# Tuning a nanobody against an acyl-CoA thioesterase

The target is an acyl-CoA thioesterase from Campylobacterota: MKIYKYQFKVQSGDIDFNGHVNNVTYLEWMIDAATKHSASVGYGYEKCLELGGTWVAKSHAIEYKKPAFENDKLQMKTWIKDIGKLMSTRRYELTRPSDGALICEGKTEWVFVDSKKMRPMKIPQEIIEGFENY

The starting nanobody, numbered sequentially rather than by an antibody scheme: QVQLQESGGGLVQAGGSLRLSCAASGSTSRIRIMGWYRQAPGKQRELLASITRSGVTDYADSVKDRFTISRDNAKNTVYLQINSLKPEDTAVYYCNSLDYNPLRPGPSYWGQGTQVTVSS

Structure prediction before any mutation:
């Protein structure tokens, strides 16, 4: 699967009282990455609603490898590991290019649901093709 | 809930510039991604630019070299600088915010829009 990637800088608002990036912030960055990647292939939140559905996270997993600090420049990489009929597995890698450090790894299990009934529904084929062809 | 108020639209001659502003109020701490859309008469609404809380931007190819999105998190305000305007840029411009929590993206909030009219 194609890797979606971008860089950003850690801001002061991302730092907790311990002087490191707050653990919850990594989850927020993962959700941003998933959102940006989906939009980049043409199937962001609004488009999915037009198709009758929306994504819901079944689970997130994060492994913290090394701390990140204010003003660090980080690189997010995200990709679809697997995509089935109702679910997709998304992976994330967050690195610091200045020293090559692996900061964290993440995984989300996404379920596609009917936006009105909030029950699982089949992922529209055009969404699958959007991620496969990008 | 989040309320969005756009401003800065108006009539401008081709080649001119405008700076659009969108102020967010209400439950703004949950806003992660904000964006600008436009809708011309008889056309579908199109995404022009988006920006994350961390400042990561994306642009539609059609406006990439002319439009600049920026964000002031302290003021809960997003801006769109629109340069080298063409009559084709005539549209209502909408601000959007996409909230989310760890379980799901959304909901989406929209402003009322601001008219940009570009005369030839």
């Amino acid at each position: 699967m194609k890797i979606y990637k971008y860089q950003f800088k850690v801001q002061s608002g991302d730092i907790d009282f311990n002087g490191h990036v707050n653990n919850v912030t990594y989850l927020e960055w993962m959700i941003d990455a998933a959102t940006k990647h989906s939009a980049s292939v043409g199937y962001g939140y609004e488009k999915c609603l037009e198709l009758g559905g929306t994504w819901v996270a079944k689970s997130h997993a994060i492994e913290y490898k090394k701390p990140a600090f204010e003003n660090d420049k980080l690189q997010m990489k995200t990709w679809i590991k697997d995509i089935g009929k109702l679910m997709s597995t998304r992976r994330y890698e967050l690195t610091r290019p200045s020293d090559g450090a692996l900061i964290c790894e993440g995984k989300t299990e996404w379920v596609f649901v009917d936006s009105k009934k909030m029950r699982p529904m089949k992922i529209p084929q055009e969404i699958i093709e959007g991620f496969e062809n990008y | 809930q989040v309320q969005l108020q756009e401003s800065g639209g108006g009539l401008v001659q081709a080649g001119g510039s405008l700076r659009l502003s969108c102020a967010a109020s209400g439950s703004t701490s949950r806003i992660r991604i904000m964006g600008w859309y436009r809708q011309a008469p008889g056309k579908q609404r199109e995404l022009l630019a988006s920006i994350t809380r961390s400042g990561v931007t994306d642009y539609a190819d059609s406006v990439k070299d002319r439009f600049t999105i920026s964000r002031d998190n302290a003021k809960n305000t997003v801006y769109l600088q629109i340069n080298s305007l063409k009559p084709e840029d005539t549209a209502v411009y909408y601000c959007n915010s996409l909230d989310y929590n760890p379980l799901r993206p959304g909901p989406s909030y929209w402003g009322q829009g601001t008219q940009v009219t570009v005369s030839s």

All structures and binding effects described here are computed, and none has been measured.

## The CDR3 loop and its CDR2 neighbors

For this binder, changing leucine 103 to phenylalanine is predicted to help binding. Both residues, in CDR3, form a backbone-to-backbone hydrogen bond with Ala57 on a target strand, so the contacts do not explain the gain. The Phe103 design becomes the incumbent, the best so far and the basis for the next trial.

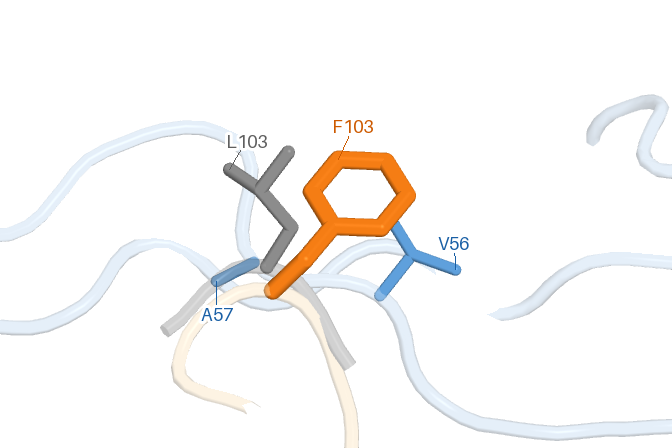
Leucine 103 (gray, old) to phenylalanine (orange, new), with target Val56 and Ala57 (blue). Throughout, dashed lines are the polar contacts of just the one model drawn; some don't hold up in repeat predictions, and the text doesn't count them.

The predicted effect of changing arginine 53 to tyrosine and glycine 106 to proline is strongly negative. In the incumbent, Arg53 in CDR2 only grazes target Glu28, and Gly106 in CDR3 grazes target Tyr45. The variant has no reliable bound structure. Losing a positive charge near an acidic surface could be responsible, as could stiffening the loop. Neither change is kept.

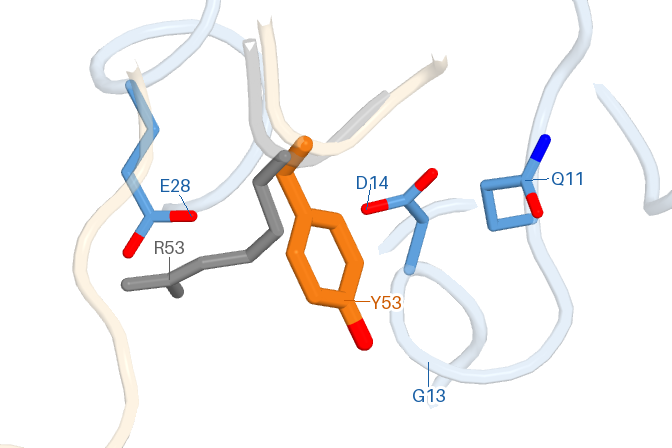
Arginine 53 to tyrosine, with target Gln11, Gly13, Asp14 and Glu28.

Following the change of arginine 104 to aspartate, the binder is predicted to bind far more weakly. Arg104 rests against target Val56 and Met118, whereas the variant cannot be placed with confidence. Arginine's long hydrocarbon stem probably suits these nonpolar neighbors better than a short acid does. Arg104 stays.

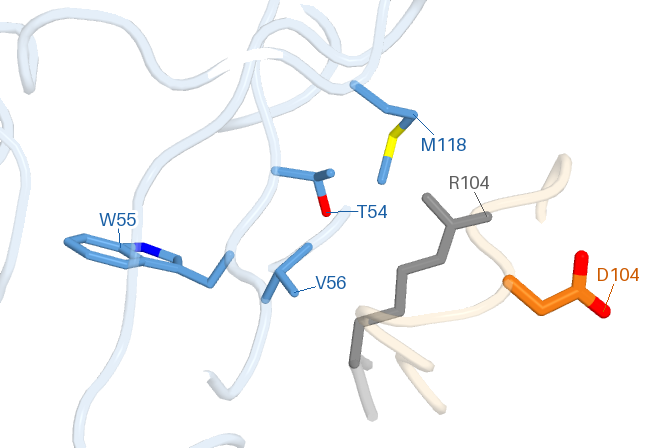
Arginine 104 to aspartate, overlaid on the earlier design's pose, with target Thr54, Trp55, Val56 and Met118.

Changing aspartate 58 to glycine and tyrosine 100 to phenylalanine is expected to lower affinity sharply. Asp58 in CDR2 forms a salt bridge with target Lys36, and Tyr100 in CDR3 lies against target Glu28. The pair removes a charge and a hydroxyl, leaving no dependable model of the complex. Either loss could matter, and the incumbent stands.

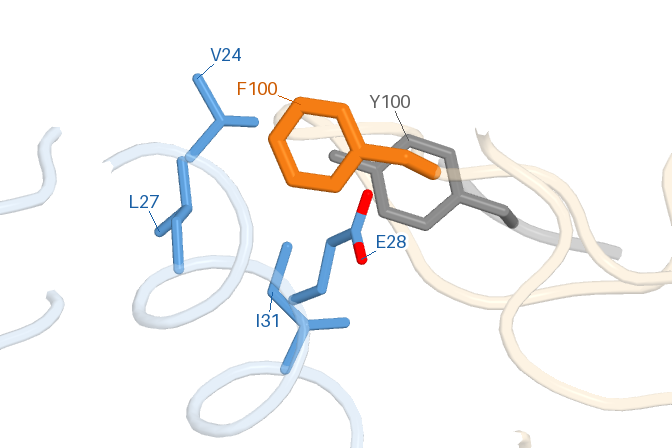
Tyrosine 100 to phenylalanine, with target Val24, Leu27, Glu28 and Ile31.

Changing leucine 98 to tyrosine and proline 105 to methionine is favorable for predicted binding. Position 98 trades target Tyr45 for Thr35, and binder Val56 loses touch with target Lys36. Met105 retains proline's contacts with target Tyr45 and Trp110, adds Thr35 and Trp55, and forms a backbone-to-backbone hydrogen bond with Trp55.

Unlike proline, methionine has a backbone NH to donate, and its flexible side chain can settle among aromatic rings. That is a plausible source of the gain, though this trial cannot separate the changes. Both enter the incumbent.

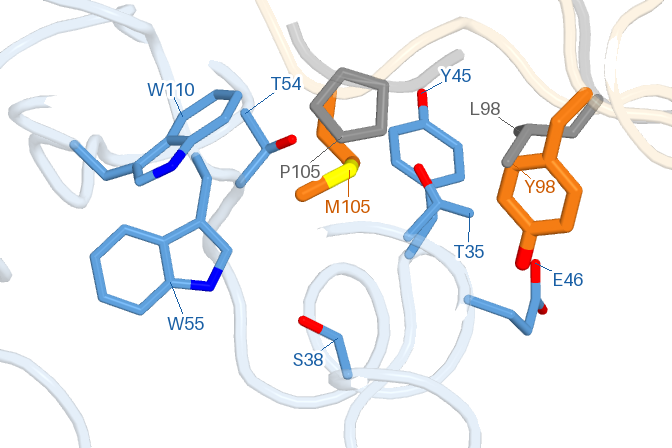
Proline 105 to methionine and leucine 98 to tyrosine, with target Thr35, Tyr45, Trp55 and Trp110.

## CDR3 along the target's strands

For this binder, changing threonine 52 to valine and proline 102 to glutamine is predicted to hinder binding severely. Val52 in CDR2 still meets target Lys36, and Gln102 keeps the backbone hydrogen bond to target His60. Elsewhere, binder Arg32 loses its salt bridge with target Glu28 and moves against Ile31, while binder Tyr100 shifts from target Ile31 to Leu27. Binder Asp58 also loses a hydrogen bond to target Tyr4. The damage may therefore be indirect, and both changes are dropped.

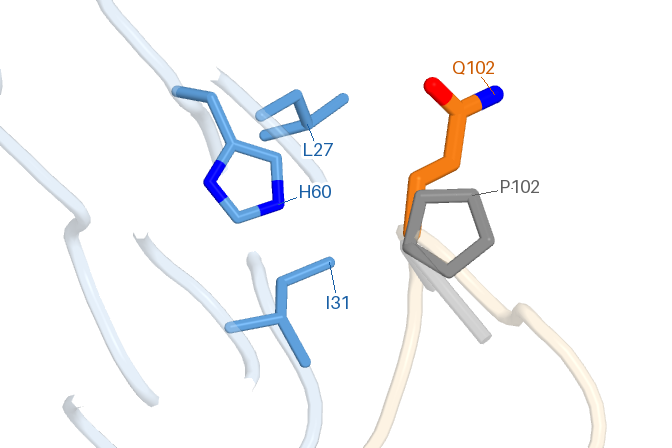
Proline 102 to glutamine, with target Leu27, Ile31 and His60.

The computed effect of changing proline 102 to leucine alone is strongly negative. Leu102 keeps the His60 bond and adds packing against target Leu27. Binder Arg32 and Tyr100 gain hydrogen bonds to target Thr35 and Glu28, respectively, but again lose the Glu28 salt bridge and the Ile31 contact. Proline's ring may hold the loop in a shape that suits its neighbors, so Pro102 stays.

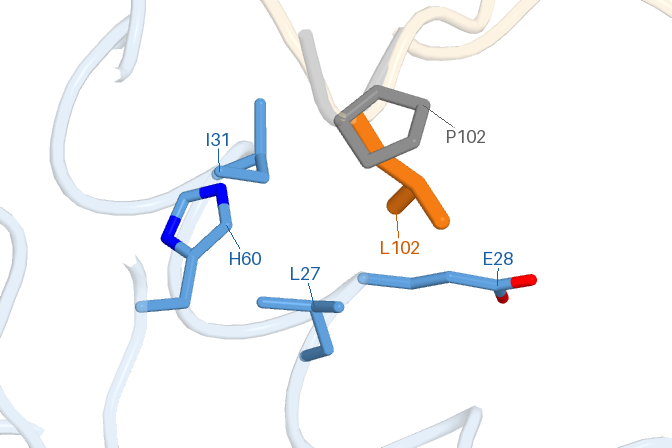
Proline 102 to leucine, with target Leu27, Glu28, Ile31 and His60.

After phenylalanine 103 reverts to leucine and serine 108 changes to aspartate, the binder is modelled to bind far more weakly. The backbone bond to target Ala57 survives, while Asp108 loses serine's faint contact with target Tyr45. The first trial suggests that the reversion costs something. Aspartate may also be repelled by target Glu46, to which Ser108 hydrogen-bonds in the starting design. The incumbent is unchanged.

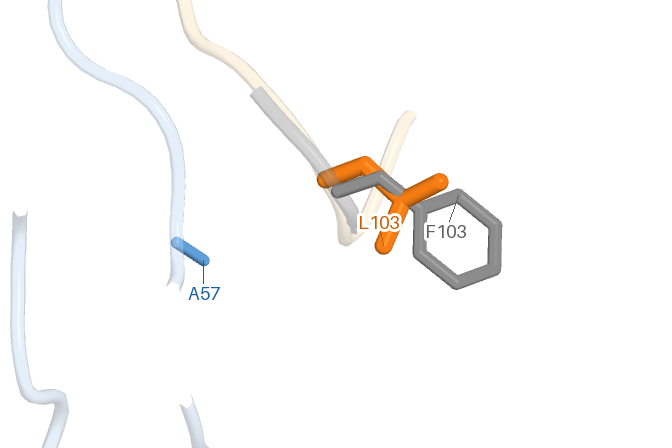
Phenylalanine 103 to leucine, with target Ala57.

## The CDR2 edge and the helical face

Changing valine 56 to threonine in the binder is expected to lower affinity. Both side chains sit against target Tyr6 and Phe8. They have nearly the same shape, but threonine replaces a methyl with a hydroxyl, which is probably costly to bury against aromatic rings. Valine is retained.

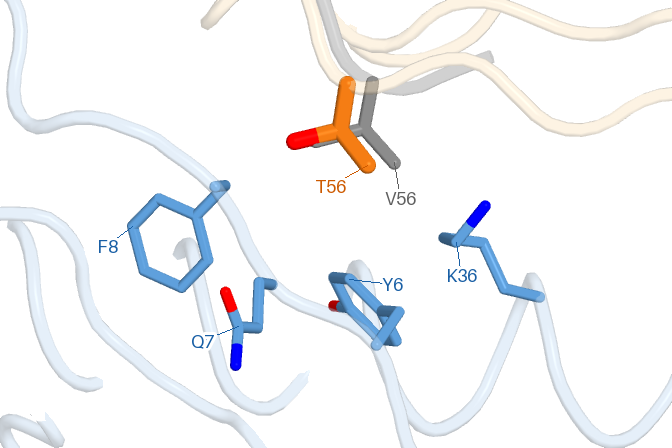
Valine 56 to threonine, with target Tyr6, Gln7, Phe8 and Lys36.

Changing aspartate 58 to proline is highly unfavorable for predicted binding. Asp58 pairs with target Lys36 and hydrogen-bonds to Tyr4, and the variant yields no trustworthy complex. Proline's side chain can do neither job and may also distort the backbone. Asp58 stays.

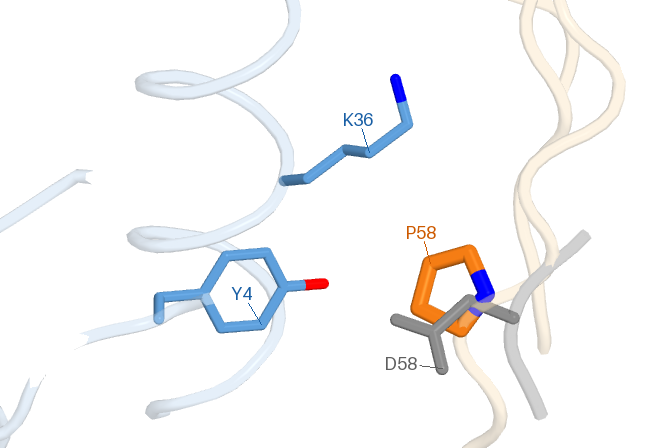
Aspartate 58 to proline, with target Tyr4 and Lys36.

For this binder, changing serine 54 to aspartate and arginine 104 to glutamine is predicted to hinder binding. Ser54 in CDR2 only brushes target Phe8, Lys9 and Gln11. Asp54 packs against Gln11 and hydrogen-bonds to target Trp29, but brings its negative charge close to target Asp14 and Asp32. Gln104 still touches target Val56, while binder Arg32 and Met105 lose packing against target Glu28 and Thr35, respectively. Repulsion is a plausible cause, though losing Arg104 may contribute. Neither change is kept.

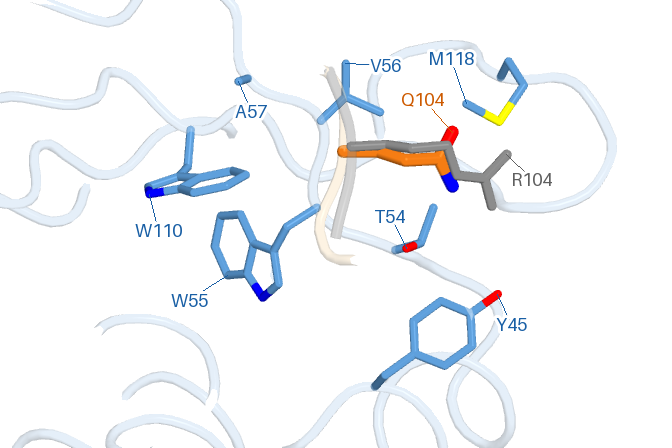
Arginine 104 to glutamine, with target Trp55, Val56, Ala57 and Met118.

The predicted effect of changing proline 102 to glutamate is negative. The backbone bond to target His60 persists, and the contacts explain neither the loss nor why it is milder than with leucine. Every replacement tried here keeps that bond yet fares worse, consistent with a role for proline's rigidity. Pro102 remains.

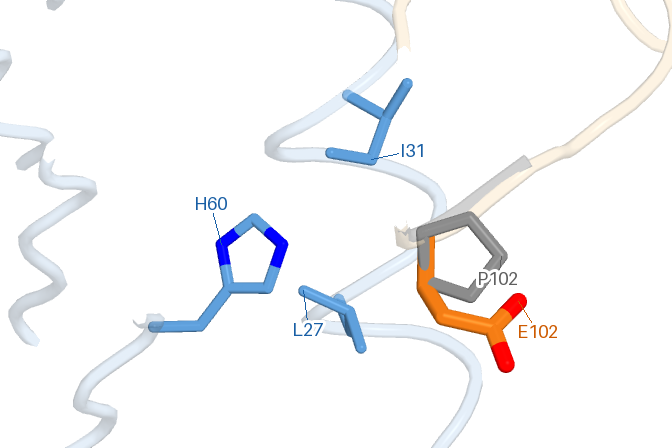
Proline 102 to glutamate, with target Leu27, Ile31 and His60.

Following the change of arginine 32 to tryptophan, the binder is predicted to bind much more weakly. From CDR1, Arg32 packs against and forms salt bridges with target Glu28 and Asp32, a turn apart on a helix. No convincing complex emerges with tryptophan, probably because a bulky, neutral ring cannot complement those acids. Arg32 stays.

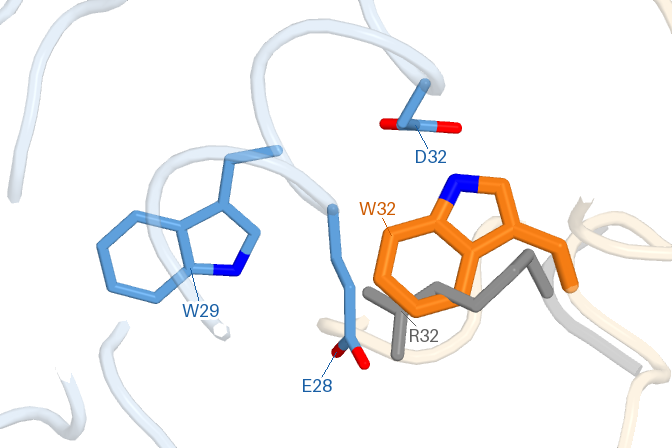
Arginine 32 to tryptophan, with target Glu28, Trp29 and Asp32.

## CDR2 and the flanks of CDR3

Changing serine 54 to asparagine and tyrosine 98 back to leucine is expected to raise affinity. Where serine made only glancing contacts, Asn54 packs against target Phe8 and hydrogen-bonds to Asp14, Trp29 and the backbone of Lys9. Leu98 returns from target Thr35 to Tyr45. Binder Arg53 gains a backbone hydrogen bond to target Gln11 and binder Val56 regains Lys36, while Arg32 and Met105 give up some packing.

Asparagine resembles aspartate in shape, but its neutral amide both donates and accepts hydrogen bonds, which should suit this acidic site. The reversion may help too, and both changes pass into the incumbent.

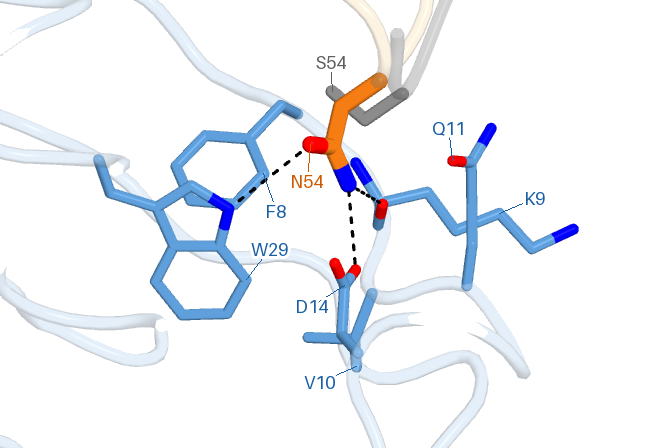
Serine 54 to asparagine, with target Phe8, Lys9, Asp14 and Trp29.

Changing valine 56 to leucine and glycine 106 to phenylalanine is strongly unfavorable in the prediction. Leu56 keeps target Tyr6 and Phe8 but loses Lys36. Phe106 reaches target Thr35, Gly44, Tyr45, Cys48 and Trp55, where glycine merely skimmed Tyr45. Meanwhile, binder Arg32 gains packing but cedes its Glu28 salt bridge to binder Arg53, which loses its bond to target Gln11. Binder Thr52 also leaves target Lys36. Extra bulk may shift the whole binder, so more local contact need not mean a better fit. Both changes are discarded.

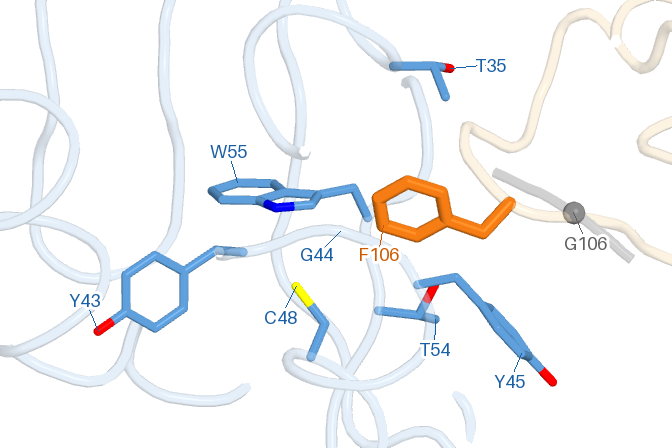
Glycine 106 to phenylalanine, with target Thr35, Gly44, Tyr45, Cys48 and Trp55.

For this binder, changing asparagine 54 to glycine and tyrosine 100 to histidine is predicted to hinder binding greatly. The variant's placement is uncertain. Glycine removes the amide that bonds to target Lys9, Asp14 and Trp29, and histidine offers a smaller, more polar ring to target Glu28 and Ile31. Either could explain the result, and the incumbent stands.

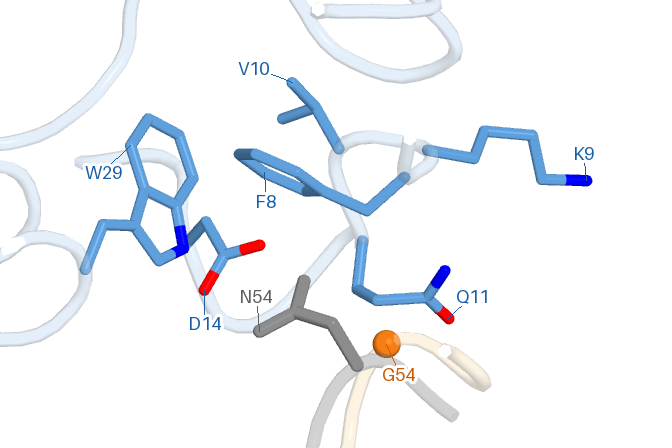
Asparagine 54 to glycine, with target Phe8, Lys9, Asp14 and Trp29.

The modelled effect of changing aspartate 58 to tyrosine and proline 107 to tyrosine is strongly negative, and the bound structure is unreliable. Tyr58 cannot replace the salt bridge with target Lys36, and Tyr107 adds bulk where proline hardly touches target Tyr45. Every variant lacking Asp58 fares much worse, although only proline tests that position alone. Neither change is kept.

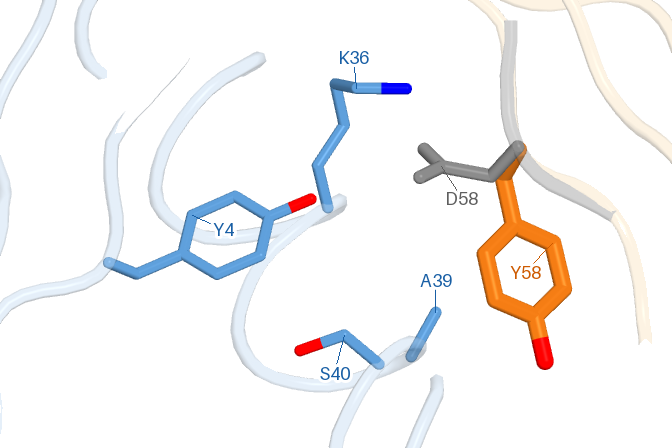
Aspartate 58 to tyrosine, with target Tyr4, Lys36, Ala39 and Ser40.

## The interface as a whole

The best design carries Asn54, Phe103 and Met105. It is predicted to bind far better than the starting nanobody, with a confidently modelled interface.

Its sequence is: QVQLQESGGGLVQAGGSLRLSCAASGSTSRIRIMGWYRQAPGKQRELLASITRNGVTDYADSVKDRFTISRDNAKNTVYLQINSLKPEDTAVYYCNSLDYNPFRMGPSYWGQGTQVTVSS

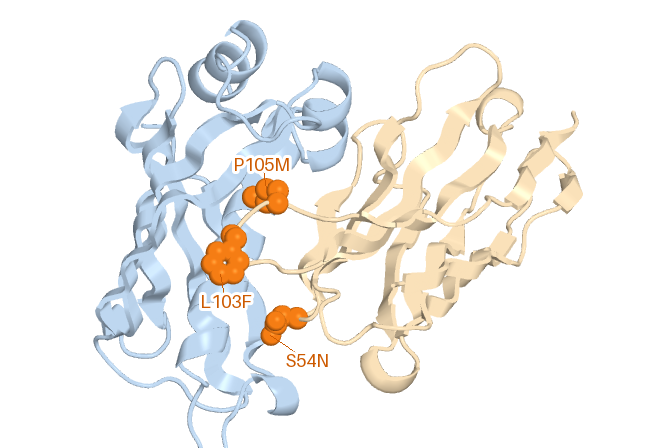
The final complex, with the target pale blue, the binder pale orange and side chains that differ from the start as orange spheres.

Against the target's helices, the predictions favor complementary charges: binder Arg32 facing Glu28 and Asp32, and binder Asp58 facing Lys36. Binder Tyr100 covers target Glu28 and Ile31, though it is never changed alone. In CDR2, they favor a small nonpolar residue at 56 against target Tyr6 and Phe8 and, on evidence from paired changes, a neutral amide at 54 beside target Asp14 and Trp29.

In CDR3, the favored design bonds through its backbone to target His60, Ala57 and Trp55. It has proline at 102, phenylalanine at 103, a long side chain at 104 over target Val56 and Met118, and a flexible hydrophobic residue at 105 against target Tyr45 and Trp110.

The predictions argue against breaking the salt bridges, replacing Pro102, putting a hydroxyl at 56 or placing aspartate at 104. More tentatively, since these changes come only in pairs, they disfavor acids at 54 or 108 and bulky rings at 106 or 107.